Variants of a nanobody against a thioredoxin-like protein

The starting design was a nanobody that sat across a helical face and neighbouring loops of its target, a thioredoxin-like fold domain-containing protein from the Patescibacteria group. None of these binders was made or tested; all structures and binding effects are predictions.

Target sequence: MIFFLPYIYIIIGHMVTLQVVTVPGCVECRRFEEWWKVNSAQFPNVKFEEINALEQKGQELVFKYSIFSSPGLIINGDLFSTGGVNTEKLAAKLKEL

Starting nanobody: QWQLVESGGGLVQAGGSLRLSCTASGFTLGGYSVGWYRQTAGNEREWVAWISTGGASAYADSVKGRFTISRDNAKNTVYLQMNSLKPEDTAVYYCAAFKIIRGSSFLDAYWGQGTPVTVSS

Structure prediction before any mutation:
């Protein structure tokens, strides 16, 4: 019970959203997805959502954020990057939040 | 030569209406999703509206209920009907067409050169 108190506080007080707009079969998208699977435990305050660019919600985000290279990463409603992901910059950004 | 051309911009009084056209030449627009954007001097382009290849549409909150996007594939054209115009709608309006290609990290996109709209108070 008590051993998760730091995580409970982070989840309640400092939730960060990460939306990732992907294209099926995209190599850079798969590379990011593999990295996220390994590393996501480091960011327990991040609510992750993967959004398929072929679906209506994904196309809306592509237009709204001008995401012309996949994947598109959106953190707390702001475009972070498009195309190949710099995972060091991403990790640093998520730790700041 | 593959291009998009916007037309229909101009000067209009607040409360008035304009209809913008985005016409493709050199390629078939029906295979593309189309968006309208607008830009004022010194600012980044702002998304306004989007229409899918199948006719589904979405709008920025600032224009919902006033603007309508539509497409006529037989004329290779997408329209933006702008009603109840406000001075805040003053901008250069751009259309963009894009297609998502499975297995690619890049989108196939074309941009127009813009049509100015001025809404006087």
């Amino acid at each position: 019970m008590i051993f998760f108190l730091p995580y409970i506080y982070i989840i309640i007080g400092h939730m960060v959203t990460l939306q990732v707009v992907t294209v099926p079969g995209c190599v850079e998208c798969r590379r990011f997805e593999e990295w996220w699977k390994v590393n996501s435990a480091q960011f327990p305050n991040v609510k992750f959502e993967e959004i398929n660019a072929l679906e209506q919600k994904g196309q809306e985000l592509v237009f709204k954020y001008s995401i012309f290279s996949s994947p598109g990463l959106i953190i707390n409603g702001d475009l972070f990057s498009t195309g190949g992901v710099n995972t060091e910059k991403l990790a640093a950004k998520l730790k700041e939040l | 030569q593959w291009q998009l051309v916007e037309s229909g911009g101009g000067l209009v009084q607040a409360g008035g209406s304009l209809r913008l056209s985005c016409t493709a030449s050199g390629f078939t627009l029906g295979g593309y999703s189309v968006g309208w954007y607008r830009q004022t001097a010194g600012n980044e382009r702002e998304w306004v509206a989007w229409i899918s290849t199948g006719g589904a549409s979405a709008y920025a909150d600032s224009v919902k209920g006033r603007f309508t996007i539509s497409r006529d594939n037989a004329k290779n054209t997408v329209y933006l009907q702008m009603n109840s115009l406000k001075p805040e709608d003053t901008a250069v309006y751009y259309c963009a067409a894009f297609k998502i290609i499975r297995g690619s990290s890049f989108l196939d996109a074309y941009w127009g050169q813009g049509t100015p709209v001025t809404v006087s108070s």

Numbering runs sequentially along each chain and follows no antibody scheme. The binder's Ser33, Tyr37, Trp47, Trp50 and Phe98 surrounded Phe63 on the target helix. Its CDR3 loop made backbone hydrogen bonds to target Pro24, Phe68 and Ser70. This design was the first reference, and each variant was built on and compared with the best design so far.

The first variant, A56V with R102K, was predicted to leave binding unchanged. In CDR2, valine rested against target Gln56 as alanine had. In CDR3, Arg102 had only grazed target Val23, Pro24 and Leu54, and lysine settled against Pro24 without evident benefit. Neither mutation was kept.

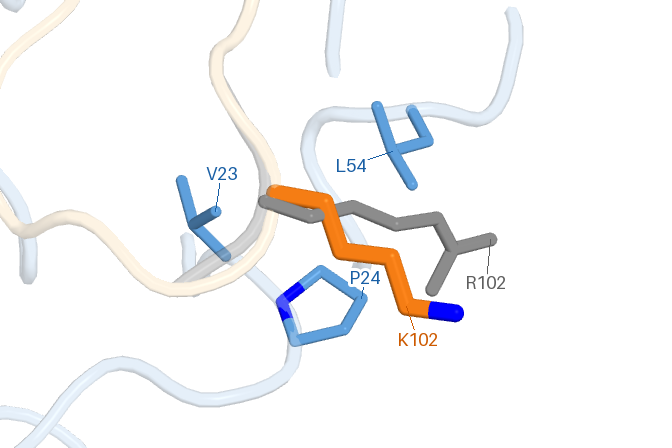
R102K beside target Val23, Pro24 and Leu54, with the old side chain gray, the new one orange and target residues blue. Dashes in these pictures mark polar contacts in a single prediction; the text follows the consensus of the predictions, so the two can differ.

S33D with S52D ranked lower and was set aside. Ser33 in CDR1 had hydrogen-bonded to target Gln59 and touched Phe63, while Ser52 in CDR2 lay at the edge of Gln59. The variant could not be placed reliably. Burying negative charge near an aromatic ring may have been costly, though neither aspartate was tried alone.

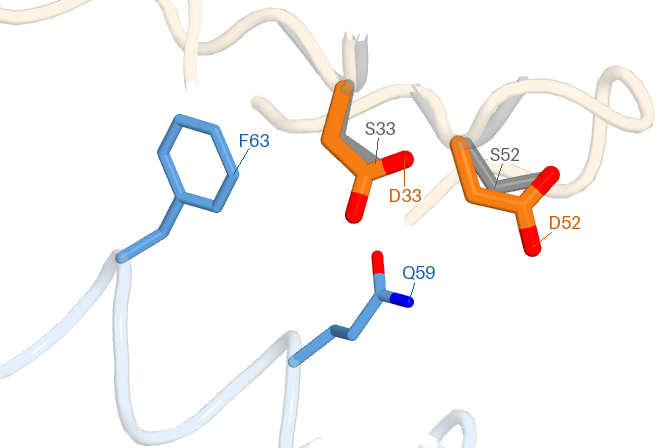
S33D and S52D laid onto the reference pose, with target Gln59 and Phe63.

Together, W50Q and S105H were predicted to weaken binding, so the reference stayed. The binder's Trp50 had spread across target Gln56, Gln59, Glu60 and Phe63, and its Ser105 had bonded to target Ser70 through their backbones. No trustworthy pose emerged. Losing the broad aromatic surface was a plausible cause, but the histidine may have contributed.

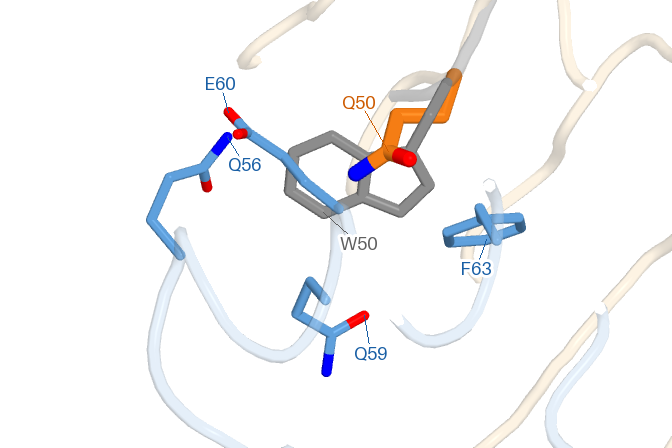
W50Q with target Gln56, Gln59, Glu60 and Phe63.

V34I, in CDR1, was predicted to be harmless but offered no gain and was dropped. Valine and isoleucine both scarcely reached target Phe63, so the extra carbon apparently had little to do at the interface.

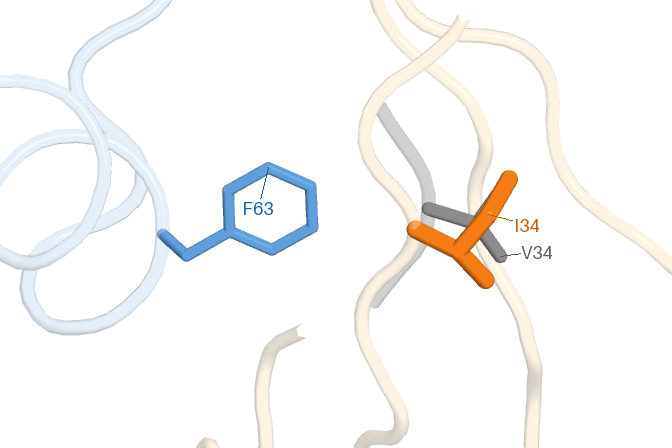
V34I near target Phe63.

The CDR3 pair G103L and S104M was expected to hurt and was left behind. Binder Gly103 had made a backbone hydrogen bond with target Pro24, while binder Ser104 skimmed target Val23, Cys26 and Ser70. The variant's placement was uncertain. Glycine permits close approaches and backbone angles that leucine disfavours, which might explain the result, although methionine could share the blame.

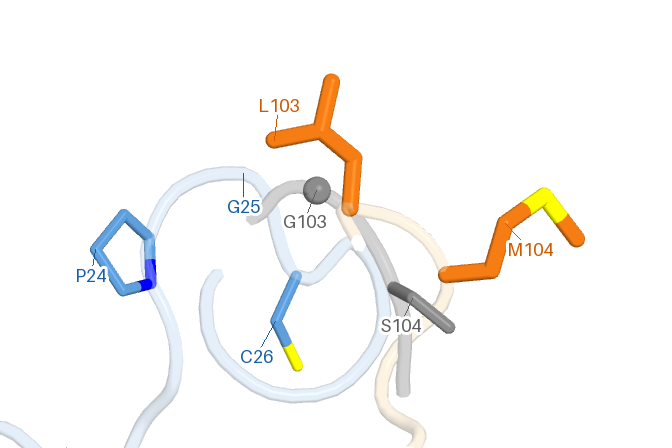
G103L and S104M with target Pro24, Gly25 and Cys26.

S104R with L107M was expected to enhance affinity, and this variant became the reference. Arginine at binder position 104 stayed as peripheral as serine. Methionine at 107 preserved leucine's packing and backbone bond with target Phe68 and also reached Val62 and Ile67. Its longer, flexible chain probably fitted this hydrophobic patch better, though the pair alone could not assign credit.

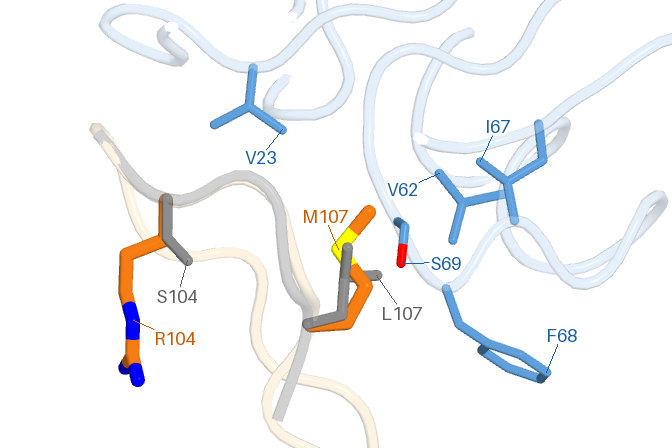
L107M and S104R with target Val23, Val62, Ile67, Phe68 and Ser69.

Next came I100D with R104G, which ranked far lower and was discarded. Ile100 in CDR3 had nestled against target Val23, Ala53, Leu54 and Gln59, whereas binder Arg104 made only glancing contact. There was no dependable pose for the variant. A charge on that largely nonpolar patch seemed the likelier problem, but glycine could also have loosened the loop.

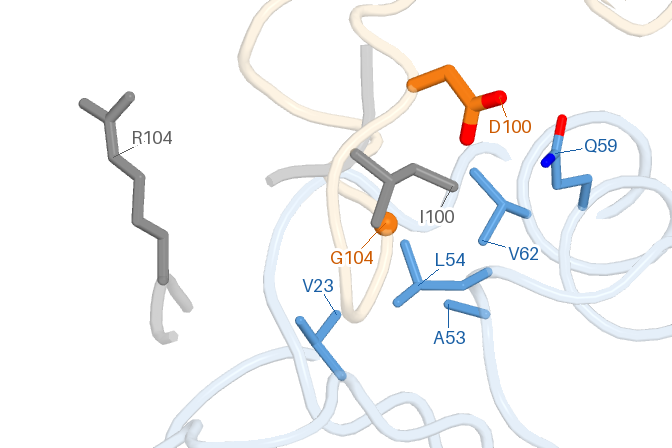
I100D and R104G laid onto the reference pose, with target Val23, Ala53, Leu54, Gln59 and Val62.

A58G with F106E was predicted to strengthen binding, and both were carried forward. In CDR2, glycine gave up alanine's contact with target Glu60. In CDR3, Phe106 had hardly engaged target Phe68 and Ser69, but glutamate hydrogen-bonded to Ser69. Elsewhere, binder Phe98 gained contact with target Val62, and binder Arg102 lost contact with target Pro24. Trading an underused ring for a polar partner may have helped, but the mutations were not separated.

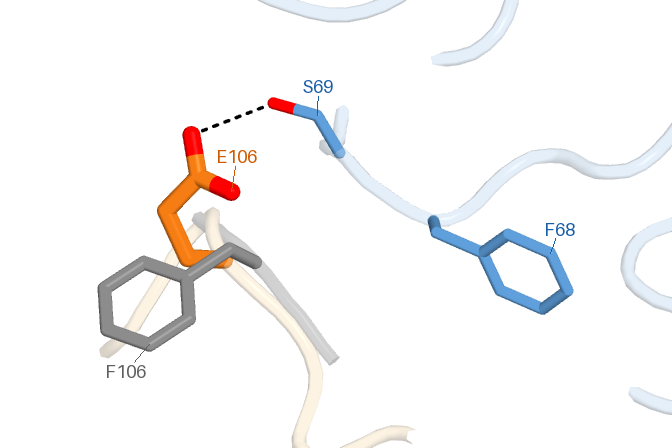
F106E with target Phe68 and Ser69.

W50F ranked level with the reference, which kept its tryptophan. The smaller ring no longer reached target Gln56 but still covered Gln59, Glu60 and Phe63, suggesting that a single aromatic ring was enough on this part of the helix.

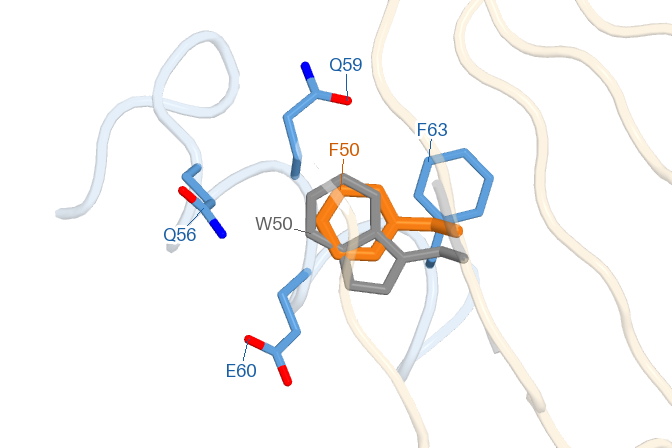
W50F with target Gln56, Gln59, Glu60 and Phe63.

F98V, in CDR3, was expected to enhance affinity greatly and gave the new reference. Phenylalanine had touched target Val62, Phe63 and Phe68; valine kept only the aromatic partners. Meanwhile, binder Trp47 gained contact with target Glu60, and the side chain of binder Ser105 bonded to the backbone of target Ser70. The compact valine may have relieved crowding and let its neighbours settle.

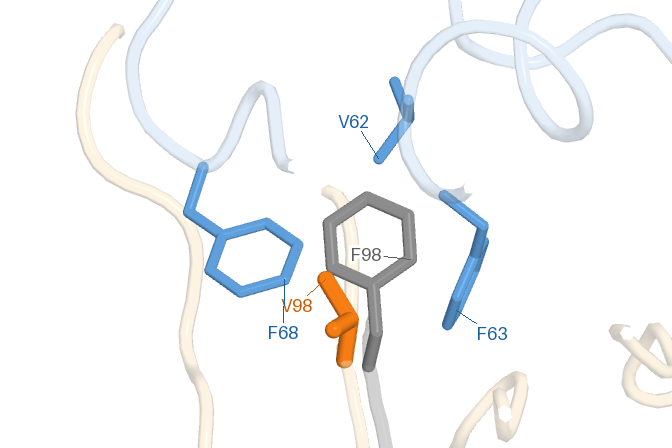
F98V with target Val62, Phe63 and Phe68.

Predicted binding hardly moved with A56S and S105T, and neither was retained. Serine at binder position 56 drew back from target Gln56. Threonine at 105 kept the bonds from its backbone to target Ser70, lost the one from its side chain, and gained contact with target Glu28. These shifts were either minor or offset one another.

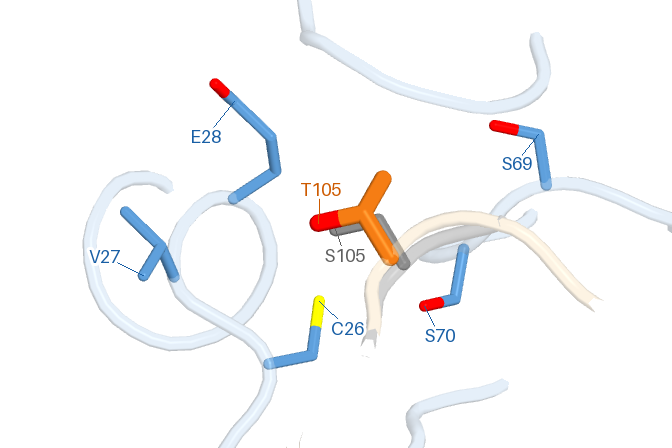
S105T with target Cys26, Val27, Glu28, Ser69 and Ser70.

M107N was predicted to be harmful, so methionine stayed. Asparagine held the packing and backbone bond with target Phe68 but lost Val62 and Ile67, and binder Ser105 lost some of its hydrogen bonding to target Ser70. This single mutation supported the idea that the patch preferred a long, nonpolar side chain.

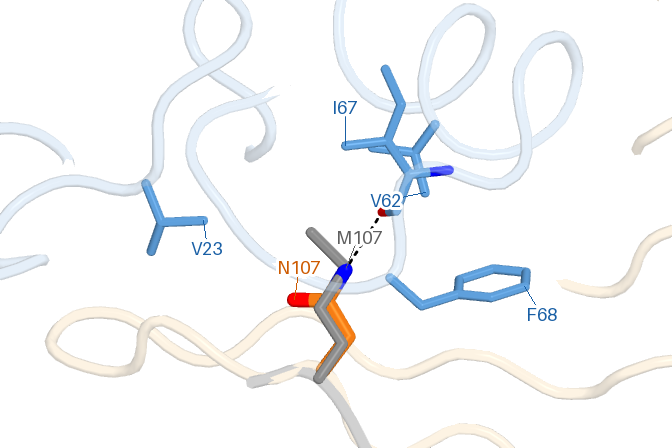
M107N with target Val23, Val62, Ile67 and Phe68.

V98P with M107L was expected to reduce affinity sharply and was rejected. Proline still touched target Phe63 and Phe68, while leucine kept Phe68 but fell short of Val62 and Ile67. Binder Trp47 also lost target Glu60, and binder Ser105 lost its side-chain bond to target Ser70. Beyond the lost packing, proline's rigid backbone may have distorted the base of CDR3.

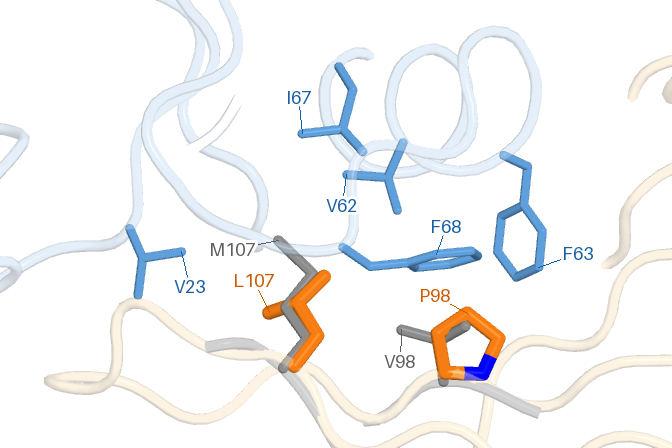
M107L and V98P with target Val23, Val62, Phe63, Ile67 and Phe68.

A56G made no appreciable difference to the ranking, and alanine remained. Glycine lost the contact with target Gln56 and found no lasting replacement, which implied that this small CDR2 contact contributed little.

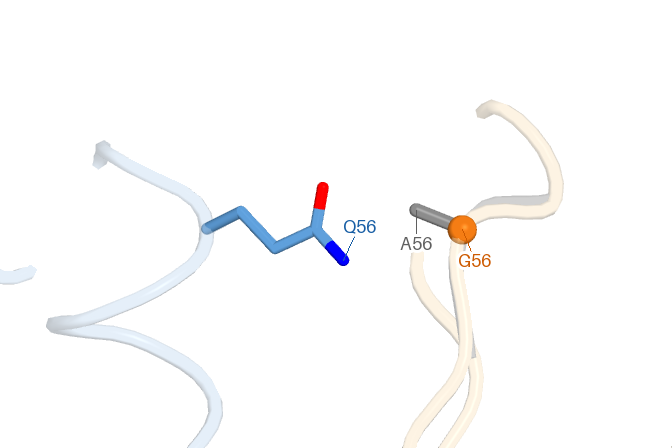
A56G with target Gln56.

Combining W50F with S57Q was predicted to be neutral, leaving the reference in place. Phenylalanine again kept target Gln59, Glu60 and Phe63 while releasing Gln56. Binder position 57 merely brushed that same Gln56, whether as serine or glutamine, so this edge of the site again seemed undemanding.

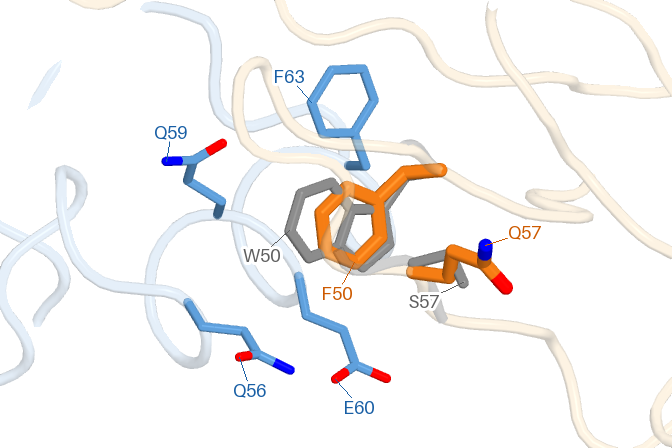
W50F and S57Q with target Gln56, Gln59, Glu60 and Phe63.

S52I with S105Y was predicted to weaken binding substantially and was not adopted. Isoleucine pressed against target Gln59, which serine had only skirted. Tyrosine met target Glu28 and kept its backbone bonds to Ser70, but lacked serine's side-chain bond. Binder Trp47 and Trp50 lost target Glu60 and Gln59, respectively. Since threonine had made a similar trade at 105 without evident cost, added bulk at either position may have displaced the tryptophans.

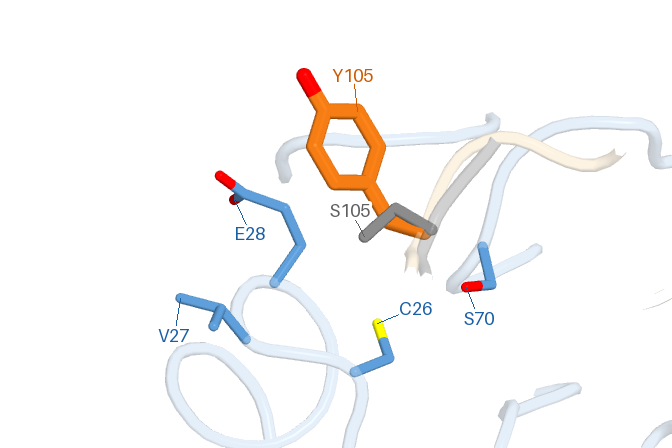
S105Y with target Cys26, Val27, Glu28 and Ser70.

The best design overall carried A58G, F98V, S104R, F106E and L107M. It ranked far higher than the start, and its interface was predicted with confidence.

Final nanobody: QWQLVESGGGLVQAGGSLRLSCTASGFTLGGYSVGWYRQTAGNEREWVAWISTGGASGYADSVKGRFTISRDNAKNTVYLQMNSLKPEDTAVYYCAAVKIIRGRSEMDAYWGQGTPVTVSS

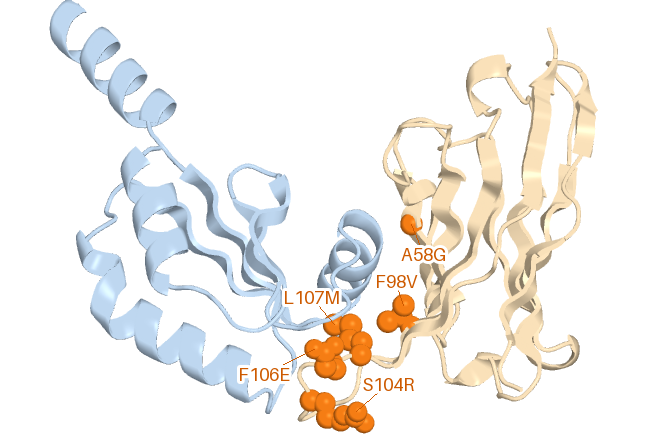
The final complex, with the target pale blue, the binder pale orange and side chains that differ from the start as orange spheres.

The predictions favored a binder that enclosed target Phe63 and Phe68. Binder Ser33, Tyr37, Trp47 and an aromatic residue at 50 held the helix, a compact valine at 98 touched both target rings, and binder Ala109 and Trp111 flanked target Phe68. Methionine at 107 extended to target Val62 and Ile67, while isoleucine at 100 covered target Val23, Ala53 and Leu54. Along the target loops, the preferred arrangement used backbone bonds from glycine at binder position 103 and serine or threonine at 105, with glutamate at 106 as a likely useful partner for target Ser69.

Binder positions 34, 56, 57 and 102 tolerated the substitutions tried. The predictions argued against a bulky ring at 98 and a short polar residue at 107. Less certainly, because these mutations came in pairs, they also disfavored aspartate at 33, 52 or 100, glutamine at 50, proline at 98, and large side chains at 52, 103 or 105.